Mutations in a minibinder against a Paenibacillus iron-sulfur cluster biosynthesis family protein

The target was an iron-sulfur cluster biosynthesis family protein from Paenibacillus, possibly one domain of it.

Target sequence: MRITLDQQAKDIITKKIGDHPGQVRLLYDTEGCGCYGITSFQIINQPDPTDVPIENESFPFWVDPQRAVFYEEQLRLKGDPLDGSFRLEGDSQLYGQNVKLNDIRGN

Starting binder sequence: SPKSFSELVFEFMLEMAEKILKGIISLEELEKEIKEFVEEKKASEELFDFAFNNLKHLYNRFERKRRKQ

The two are predicted to dock like this:
């Protein structure tokens, strides 16, 4: 599984991570109001023991392998500089158009 | 605490995804399983559309990959 970032996505994530170490987790979030799950991202201190890496040249990306089954092998993450959200897509599917990045390192 | 409805839906979809990846379910059988799940949970057509669209995308990706091998 690989995720390719555009420059806007890199800039948004770099700004959100800031001066403290942070890693990124792709989440199929079942806590959303959609009733059936929403793609989101988290900034985390370290991955869960069962998380697997997503191939990426810019940041450490992680995903639960059970949830990874729903995503294509090649993903593209595009940032929106106006509100700091993302578009996540593959060749055959749009996975989210207003994907959030939530920093949970202090939680 | 009890599992939320969205967690129950996710577990169902994961079960179906495993069957797709093992090649032991047809698209027709998948549609039937989703209809039965929606009826059992007394859920709406919106749940059917959500589950079928996501699982159909997975099915088609797997079938295309398998046919090229």
């Amino acid at each position: 599984m690989r995720i390719t970032l555009d420059q806007q996505a890199k800039d948004i994530i770099t700004k959100k991570i800031g001066d403290h170490p942070g890693q990124v987790r792709l989440l199929y979030d079942t806590e959303g109001c959609g009733c059936y799950g929403i793609t989101s991202f988290q900034i985390i201190n370290q991955p869960d023991p069962t998380d697997v890496p997503i191939e990426n040249e810019s940041f450490p990306f992680w995903v639960d392998p059970q949830r990874a089954v729903f995503y294509e092998e090649q993903l593209r993450l595009k940032g929106d500089p106006l509100d700091g959200s993302f578009r996540l897509e593959g060749d055959s599917q749009l996975y989210g158009q207003n994907v959030k990045l939530n920093d949970i390192r202090g939680n | 605490s009890p599992k939320s409805f969205s967690e129950l839906v996710f577990e169902f979809m994961l079960e179906m995804a495993e069957k797709i990846l093992k090649g032991i379910i047809s698209l027709e059988e998948l549609e039937k399983e989703i209809k039965e799940f929606v009826e059992e949970k007394k859920a709406s057509e919106e749940l059917f559309d959500f589950a079928f669209n996501n699982l159909k995308h997975l099915y088609n990706r797997f079938e295309r990959k398998r046919r090229k091998q």

All structures, and all gains, losses and ties in binding, were computed rather than measured.

1. The first candidate carried S6->T, F10->Y and L58->Q. In the binder's first helix, S6 hydrogen-bonded to the backbone of target T30, and F10 lay against target Y28, T30, R67 and F70. In its third helix, L58 grazed target V69. Were the binder to take on these mutations, the predicted result would be weaker binding. No reliable bound structure emerged, possibly because polar groups at 10 and 58 suited the largely nonpolar surface poorly. The starting design was kept.

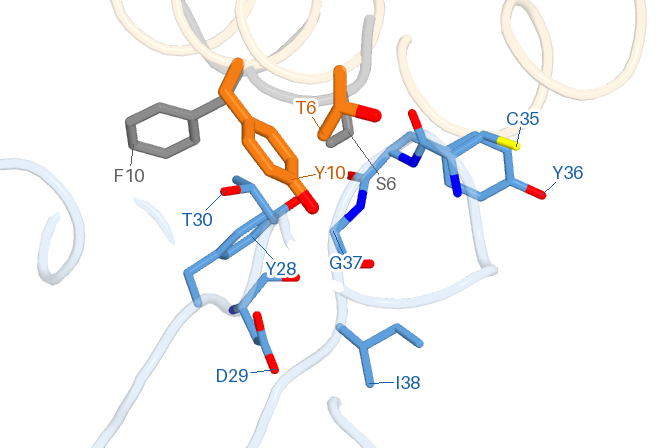
F10->Y and S6->T overlaid on the earlier pose near target Y28, T30 and Y36, with old side chains gray, new ones orange and target residues blue. In every panel, a dashed line is a polar contact in that particular model; the text follows the consensus of the predictions, so the two can differ.

2. L14->F changed a first-helix leucine that rested on target Q66. According to the prediction, it made the binder better at holding the target. F14 reached both Q66 and V69 of the target, so the larger ring probably covered this helical patch more fully. Elsewhere, binder F10 gained target Q66, binder F50 gained target G37, and binder R61 hydrogen-bonded to target Y95, while binder A17 and L21 lost target V69. The mutation was carried forward.

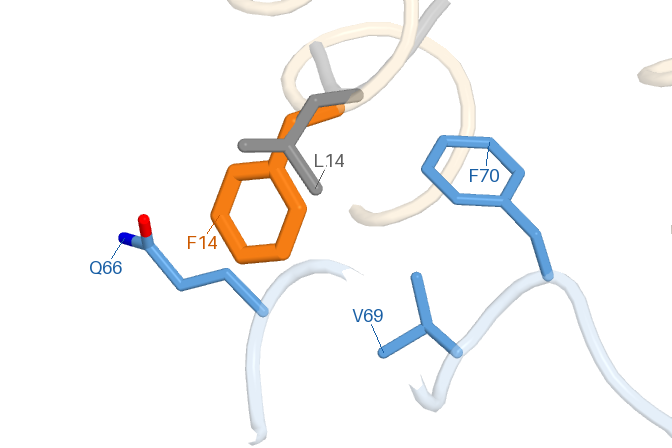
L14->F beside target Q66, V69 and F70.

3. N54->P replaced a third-helix asparagine that now hydrogen-bonded to target Y28. Predicted affinity for the target: much worse. The binder could not be placed with confidence. Proline cannot make that bond and lacks the backbone NH that supports a helix, and either loss may have mattered. N54 stayed.

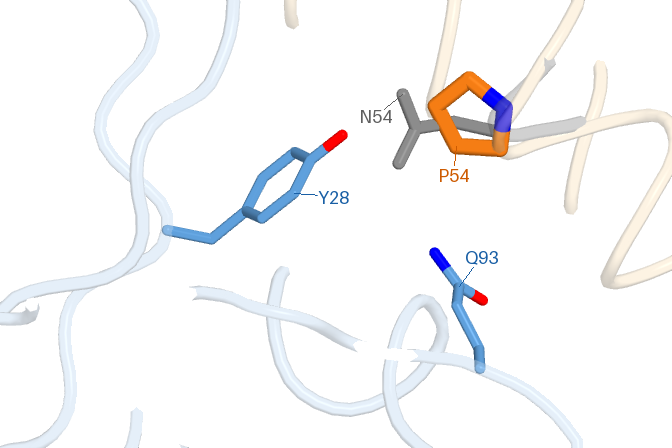
N54->P overlaid on the earlier pose near target Y28 and Q93.

4. Next came L58->V, at the leucine that only brushed target V69. It improved modelled binding. V58 sat against target F70, suggesting that a shorter, branched nonpolar side chain fitted better beside that ring. This candidate became the best design so far.

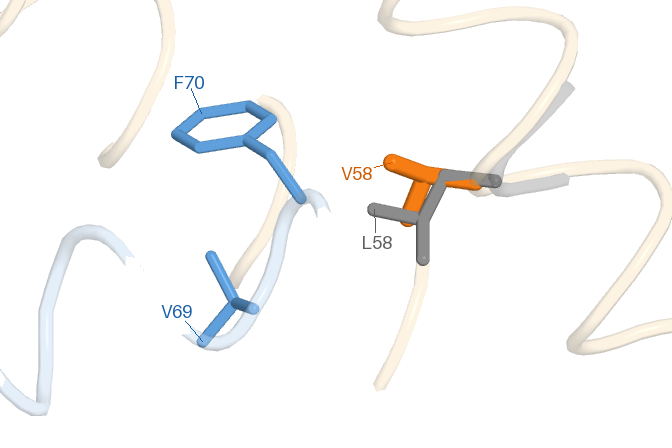
L58->V beside target V69 and F70.

5. This candidate combined E7->T, E46->L and R61->H. Binder E7 and E46 lightly touched target T30 and Y36, respectively, while R61 hydrogen-bonded to the backbone of target F70 and lay against target E72. Were the binder to adopt all three, a large loss of binding would be expected. No dependable complex was obtained, and none was kept. Histidine's shorter reach and weaker charge at 61 offered a plausible cause, though that mutation was not isolated.

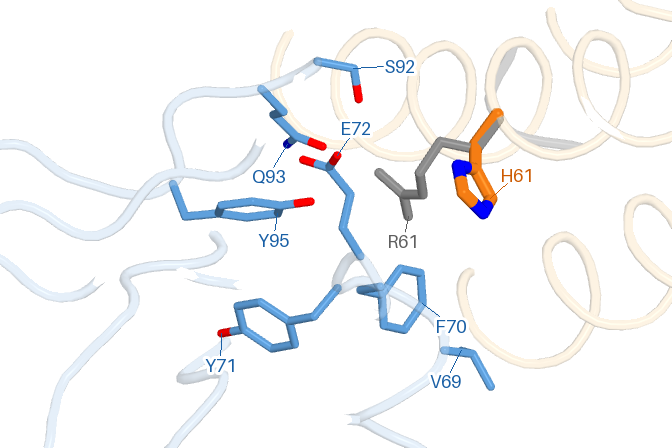
R61->H overlaid on the earlier pose near target F70, E72 and Q93.

6. F50->H and H57->P altered the third helix, where F50 contacted target Y28 and Y36 and H57 contacted target Q93. The prediction had the pair holding the target better, and both were carried forward. H50 stayed against target Y36 and hydrogen-bonded to target Y28, while P57 still met target Q93. A ring able to bond with a tyrosine may have supplied the gain, but the credit could not be divided. Proline was evidently tolerated at 57.

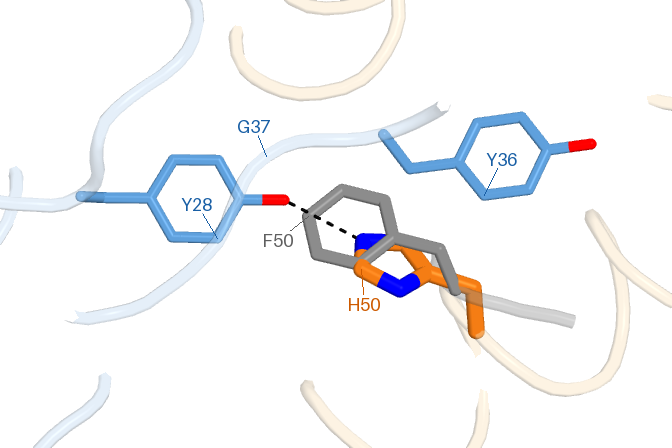
F50->H beside target Y28, Y36 and G37.

7. K22->N, in the first helix, and I24->E, in the following loop, changed residues with no lasting target contact. Computed affinity: about the same. Neither replacement engaged the target either, which probably explained the tie. The best design so far was unchanged.

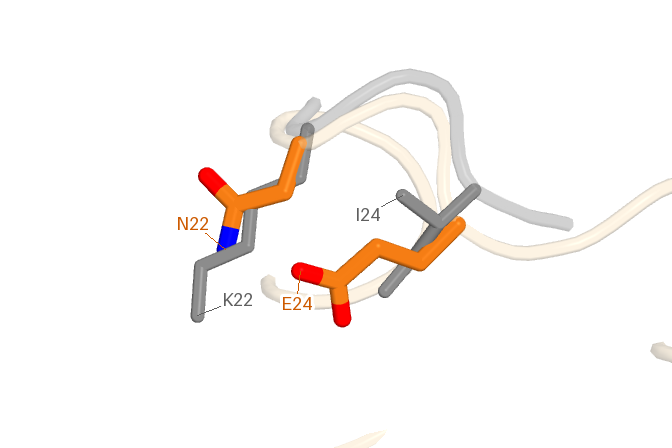
K22->N and I24->E, with no target residue near enough to draw.

8. E11->D, N54->P and L55->H were considered together. Binder E11 had no consistent target partner, and N54 and L55 each skimmed target F70. The combination greatly worsened predicted binding, left the binder's placement uncertain and was dropped. The proline was a likely contributor, given candidate 3.

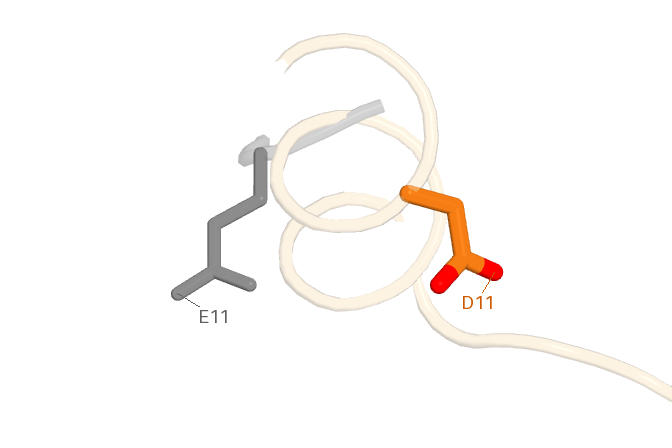
E11->D overlaid on the earlier pose, with no target residue in drawing range.

9. L55->H was then tried alone, at the leucine on the edge of target F70. Were the binder to take it on, the modelled result would be far weaker binding. No trustworthy bound arrangement was found. A polar ring may have disturbed nonpolar packing, either against the target or between the binder's own helices. L55 was retained.

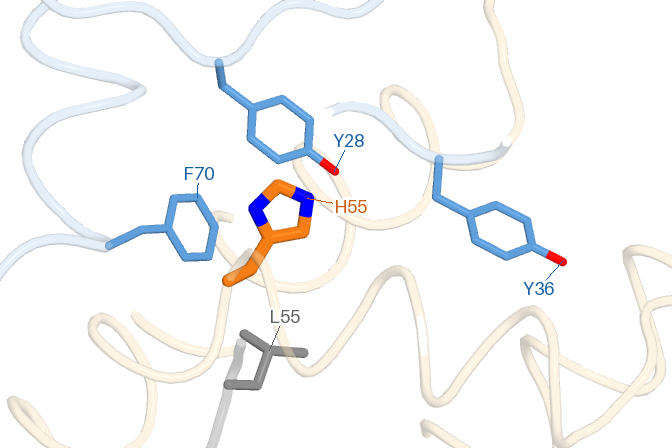
L55->H overlaid on the earlier pose near target Y28, Y36 and F70.

10. L21->K replaced a leucine late in the first helix that once again rested on target V69. According to the prediction, it made the binder far worse at holding the target. K21 found no stable target contact, although binder A17 now touched target V69 and binder R61 hydrogen-bonded to that valine's backbone. These gains apparently could not make up for exchanging a nonpolar contact for a charge, and L21 stayed.

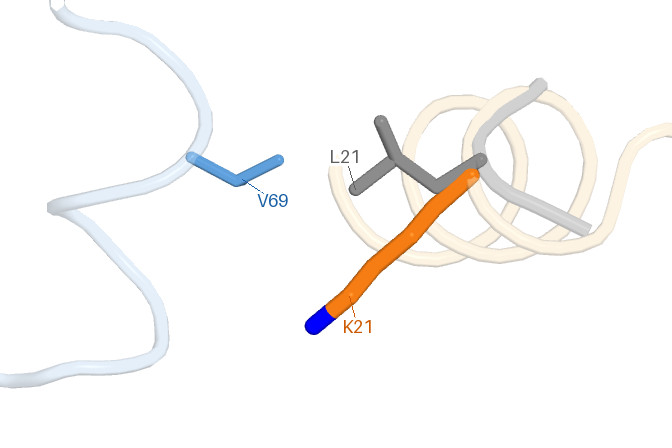
L21->K beside target V69.

11. N54->P and L55->H were paired, at positions in marginal contact with target F70. Expected affinity: greatly reduced. The complex could not be modelled reliably, and the pair was discarded. Each had already been damaging alone, and this result showed that candidate 8 did not need E11->D to fare badly.

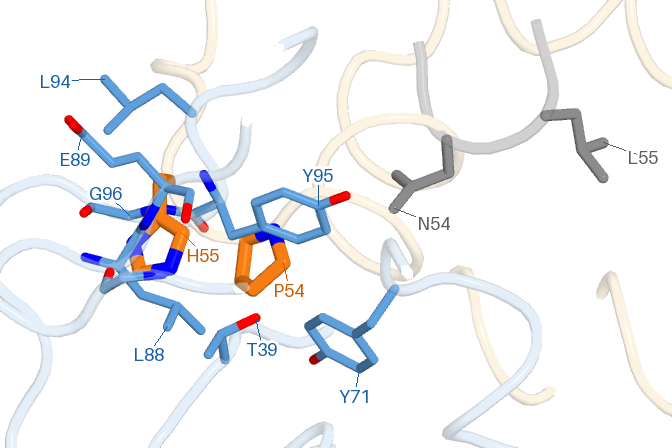
L55->H and N54->P overlaid on the earlier pose, with target residues including Y71, L94 and Y95.

12. The next pair was E46->H and P57->L, where binder E46 grazed target Y36 and P57 lay against target Q93. It sharply worsened computed binding and was not kept. H46 settled onto target Y36 and L57 still met target Q93, so the contacts did not explain the loss.

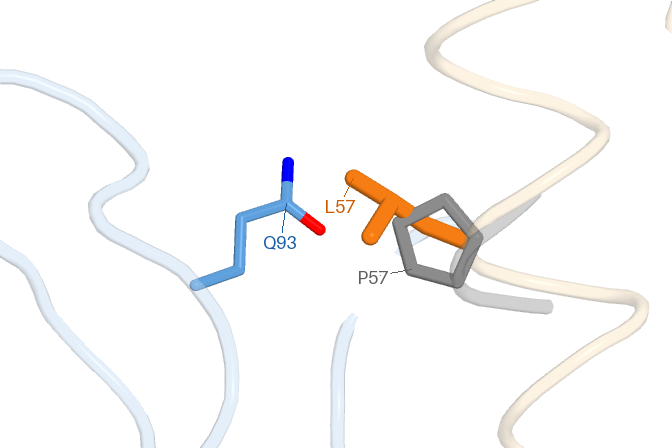
P57->L beside target Q93.

13. F14->H changed the ring spanning target Q66 and V69. Were the binder to carry it, a large drop in binding would be predicted. H14 kept target Q66 but lost V69, suggesting that a smaller, more polar ring was a poor partner for the valine. F14 remained.

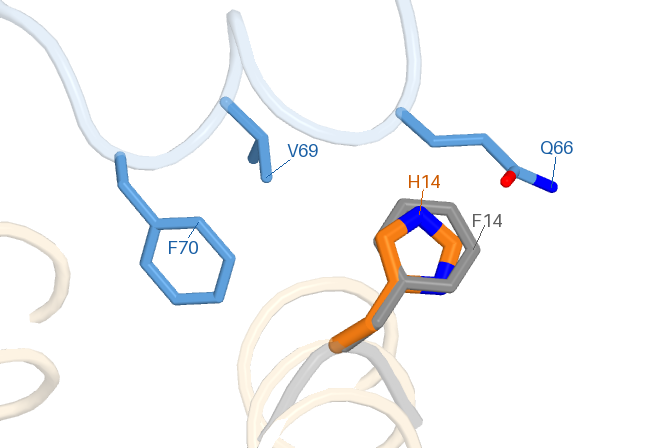
F14->H beside target Q66, V69 and F70.

14. S6->E, E11->D and K22->N all fell in the first helix. S6 touched target T30 and Y36 and hydrogen-bonded to the backbone of target C35, whereas binder E11 and K22 had no persistent target contacts. By the prediction, the trio made the binder better at holding the target, and it gave the new best design so far. E6 kept target T30 and Y36 but lost the hydrogen bond, and binder D11 and N22 stayed off the interface. The contacts did not account for the gain, and no single mutation could be credited.

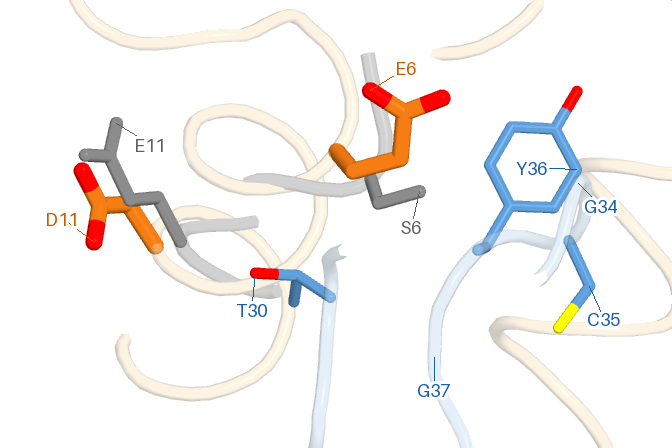
S6->E and E11->D, with target T30, C35 and Y36.

15. E6->D and L47->F changed binder residues that both leaned on target Y36, with E6 also meeting target T30. Modelled affinity: much lower. No convincing bound structure resulted, and both were dropped. A shorter side chain at 6 or a bulkier one at 47 may have spoiled the fit around the tyrosine.

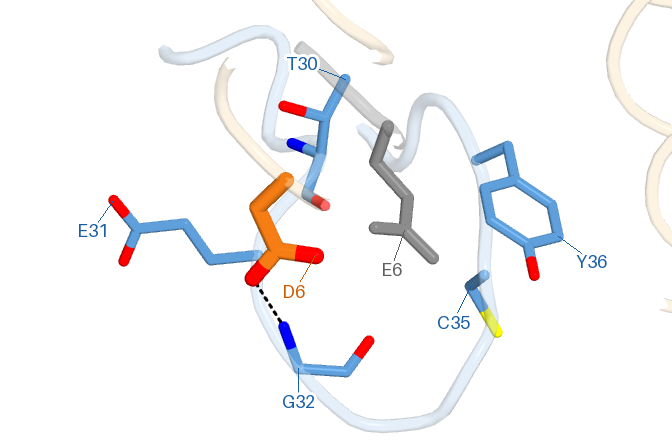
E6->D near target T30, E31 and Y36.

16. F10->H and R61->Q came next. F10 nestled among target Y28, Q66, R67 and F70, while R61 touched target E72 and hydrogen-bonded to target Q93 and the F70 backbone. The pair severely weakened predicted binding and was set aside. The binder's position was unresolved, but a more polar ring at 10 and a shorter, uncharged side chain at 61 could each have removed an anchor.

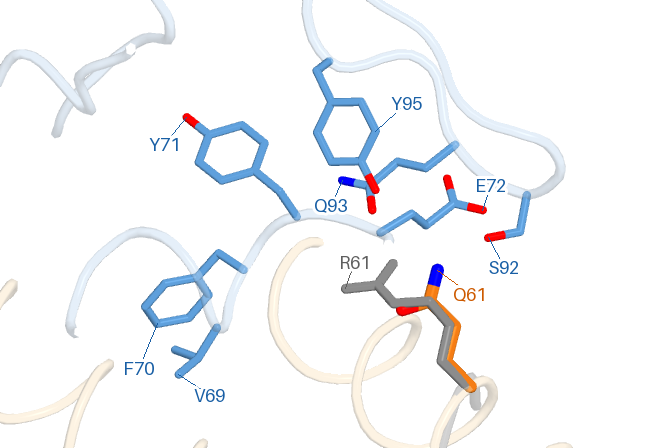
R61->Q overlaid on the earlier pose near target F70, E72 and Q93.

17. L55->H was tried on the updated binder, in which L55 sat against target F70. Were this design to take it on, the computed result would be a large loss of binding. As in candidate 9, no reliable complex emerged, supporting the inference that this position favored a nonpolar side chain. The leucine was kept.

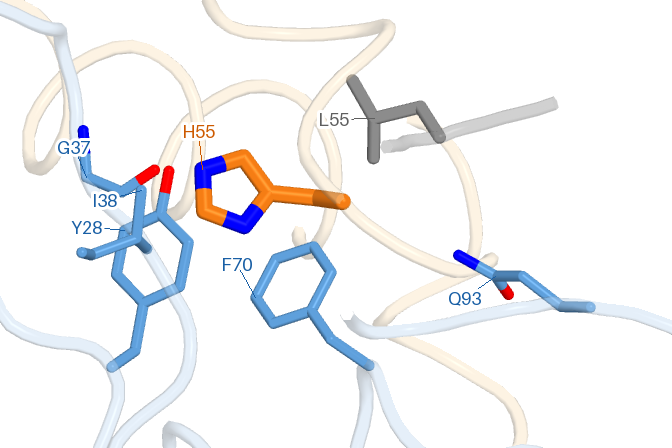
L55->H overlaid on the earlier pose near target Y28, F70 and Q93.

18. This candidate carried F10->D, F14->H and E46->R. The binder's two phenylalanines together covered target Y28, Q66, R67, V69 and F70, and its E46 touched target Y36. According to the prediction, the mutations left the binder far less able to hold the target, and none was adopted. No clear binding position was found. F14->H had been harmful alone, and a charge at 10 beside the target's aromatic rings probably added to the cost.

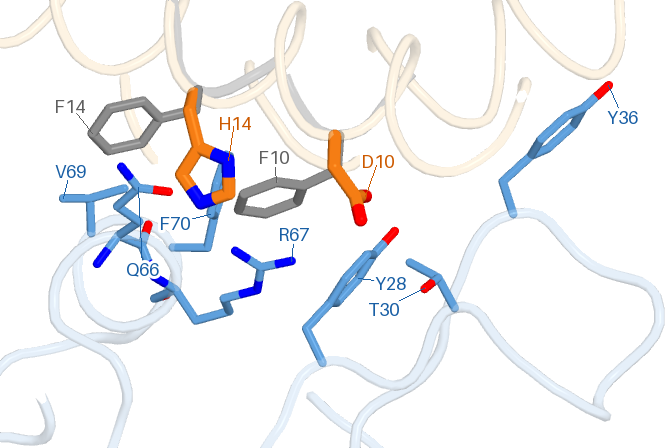
F10->D and F14->H overlaid on the earlier pose near target Y28, Q66, V69 and F70.

19. F14->L, P57->H and V58->L restored three starting residues. F14 had contacted target Q66 and V69, P57 target Q93, and V58 target F70. Predicted affinity: far worse. The bound arrangement was uncertain, and the reversions were rejected. The loss was consistent with undoing the gains at 14 and 58, while the share of position 57 remained unknown.

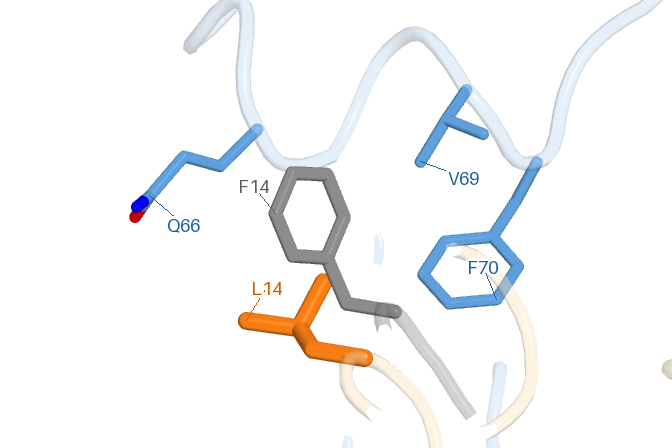
F14->L beside target Q66, V69 and F70.

The best design overall was candidate 14, which carried S6->E, E11->D, L14->F, K22->N, F50->H, H57->P and L58->V. It was predicted to bind far better than the starting design, with a confidently modelled interface.

Final binder sequence: SPKSFEELVFDFMFEMAEKILNGIISLEELEKEIKEFVEEKKASEELFDHAFNNLKPVYNRFERKRRKQ

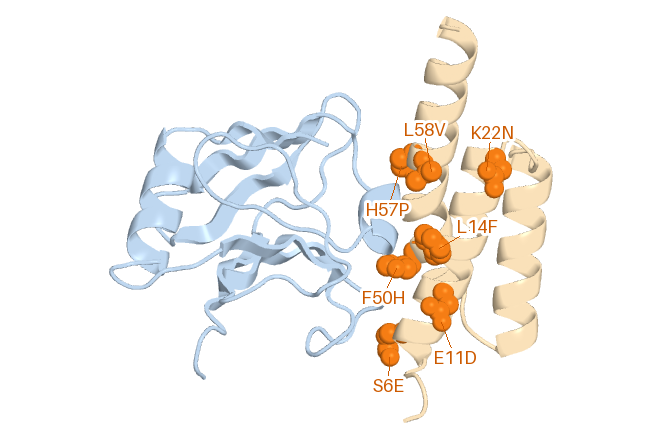
The final complex, with the target pale blue, the binder pale orange and side chains that differ from the start as orange spheres.

The predictions favored a binder that covered target Y28, V69 and F70 with nonpolar side chains from its first and third helices. Single mutations supported phenylalanine at binder position 14, valine at 58 and leucine at 21 and 55, while binder F10, M13 and A17 completed the patch. Around it, binder H50 hydrogen-bonded to target Y28, P57 met target Q93, and the long, positive R61 reached target E72, Q93 and the F70 backbone. Binder F5, E6, E46, L47 and H50 surrounded target Y36. The case for these outer residues rested on modelled contacts and combined mutations, so it was less certain.

The predictions most clearly disfavored histidine at binder positions 14 and 55, lysine at 21 and proline at 54. Every candidate that replaced binder F10, E46 or R61 also lost ground, although always alongside other mutations.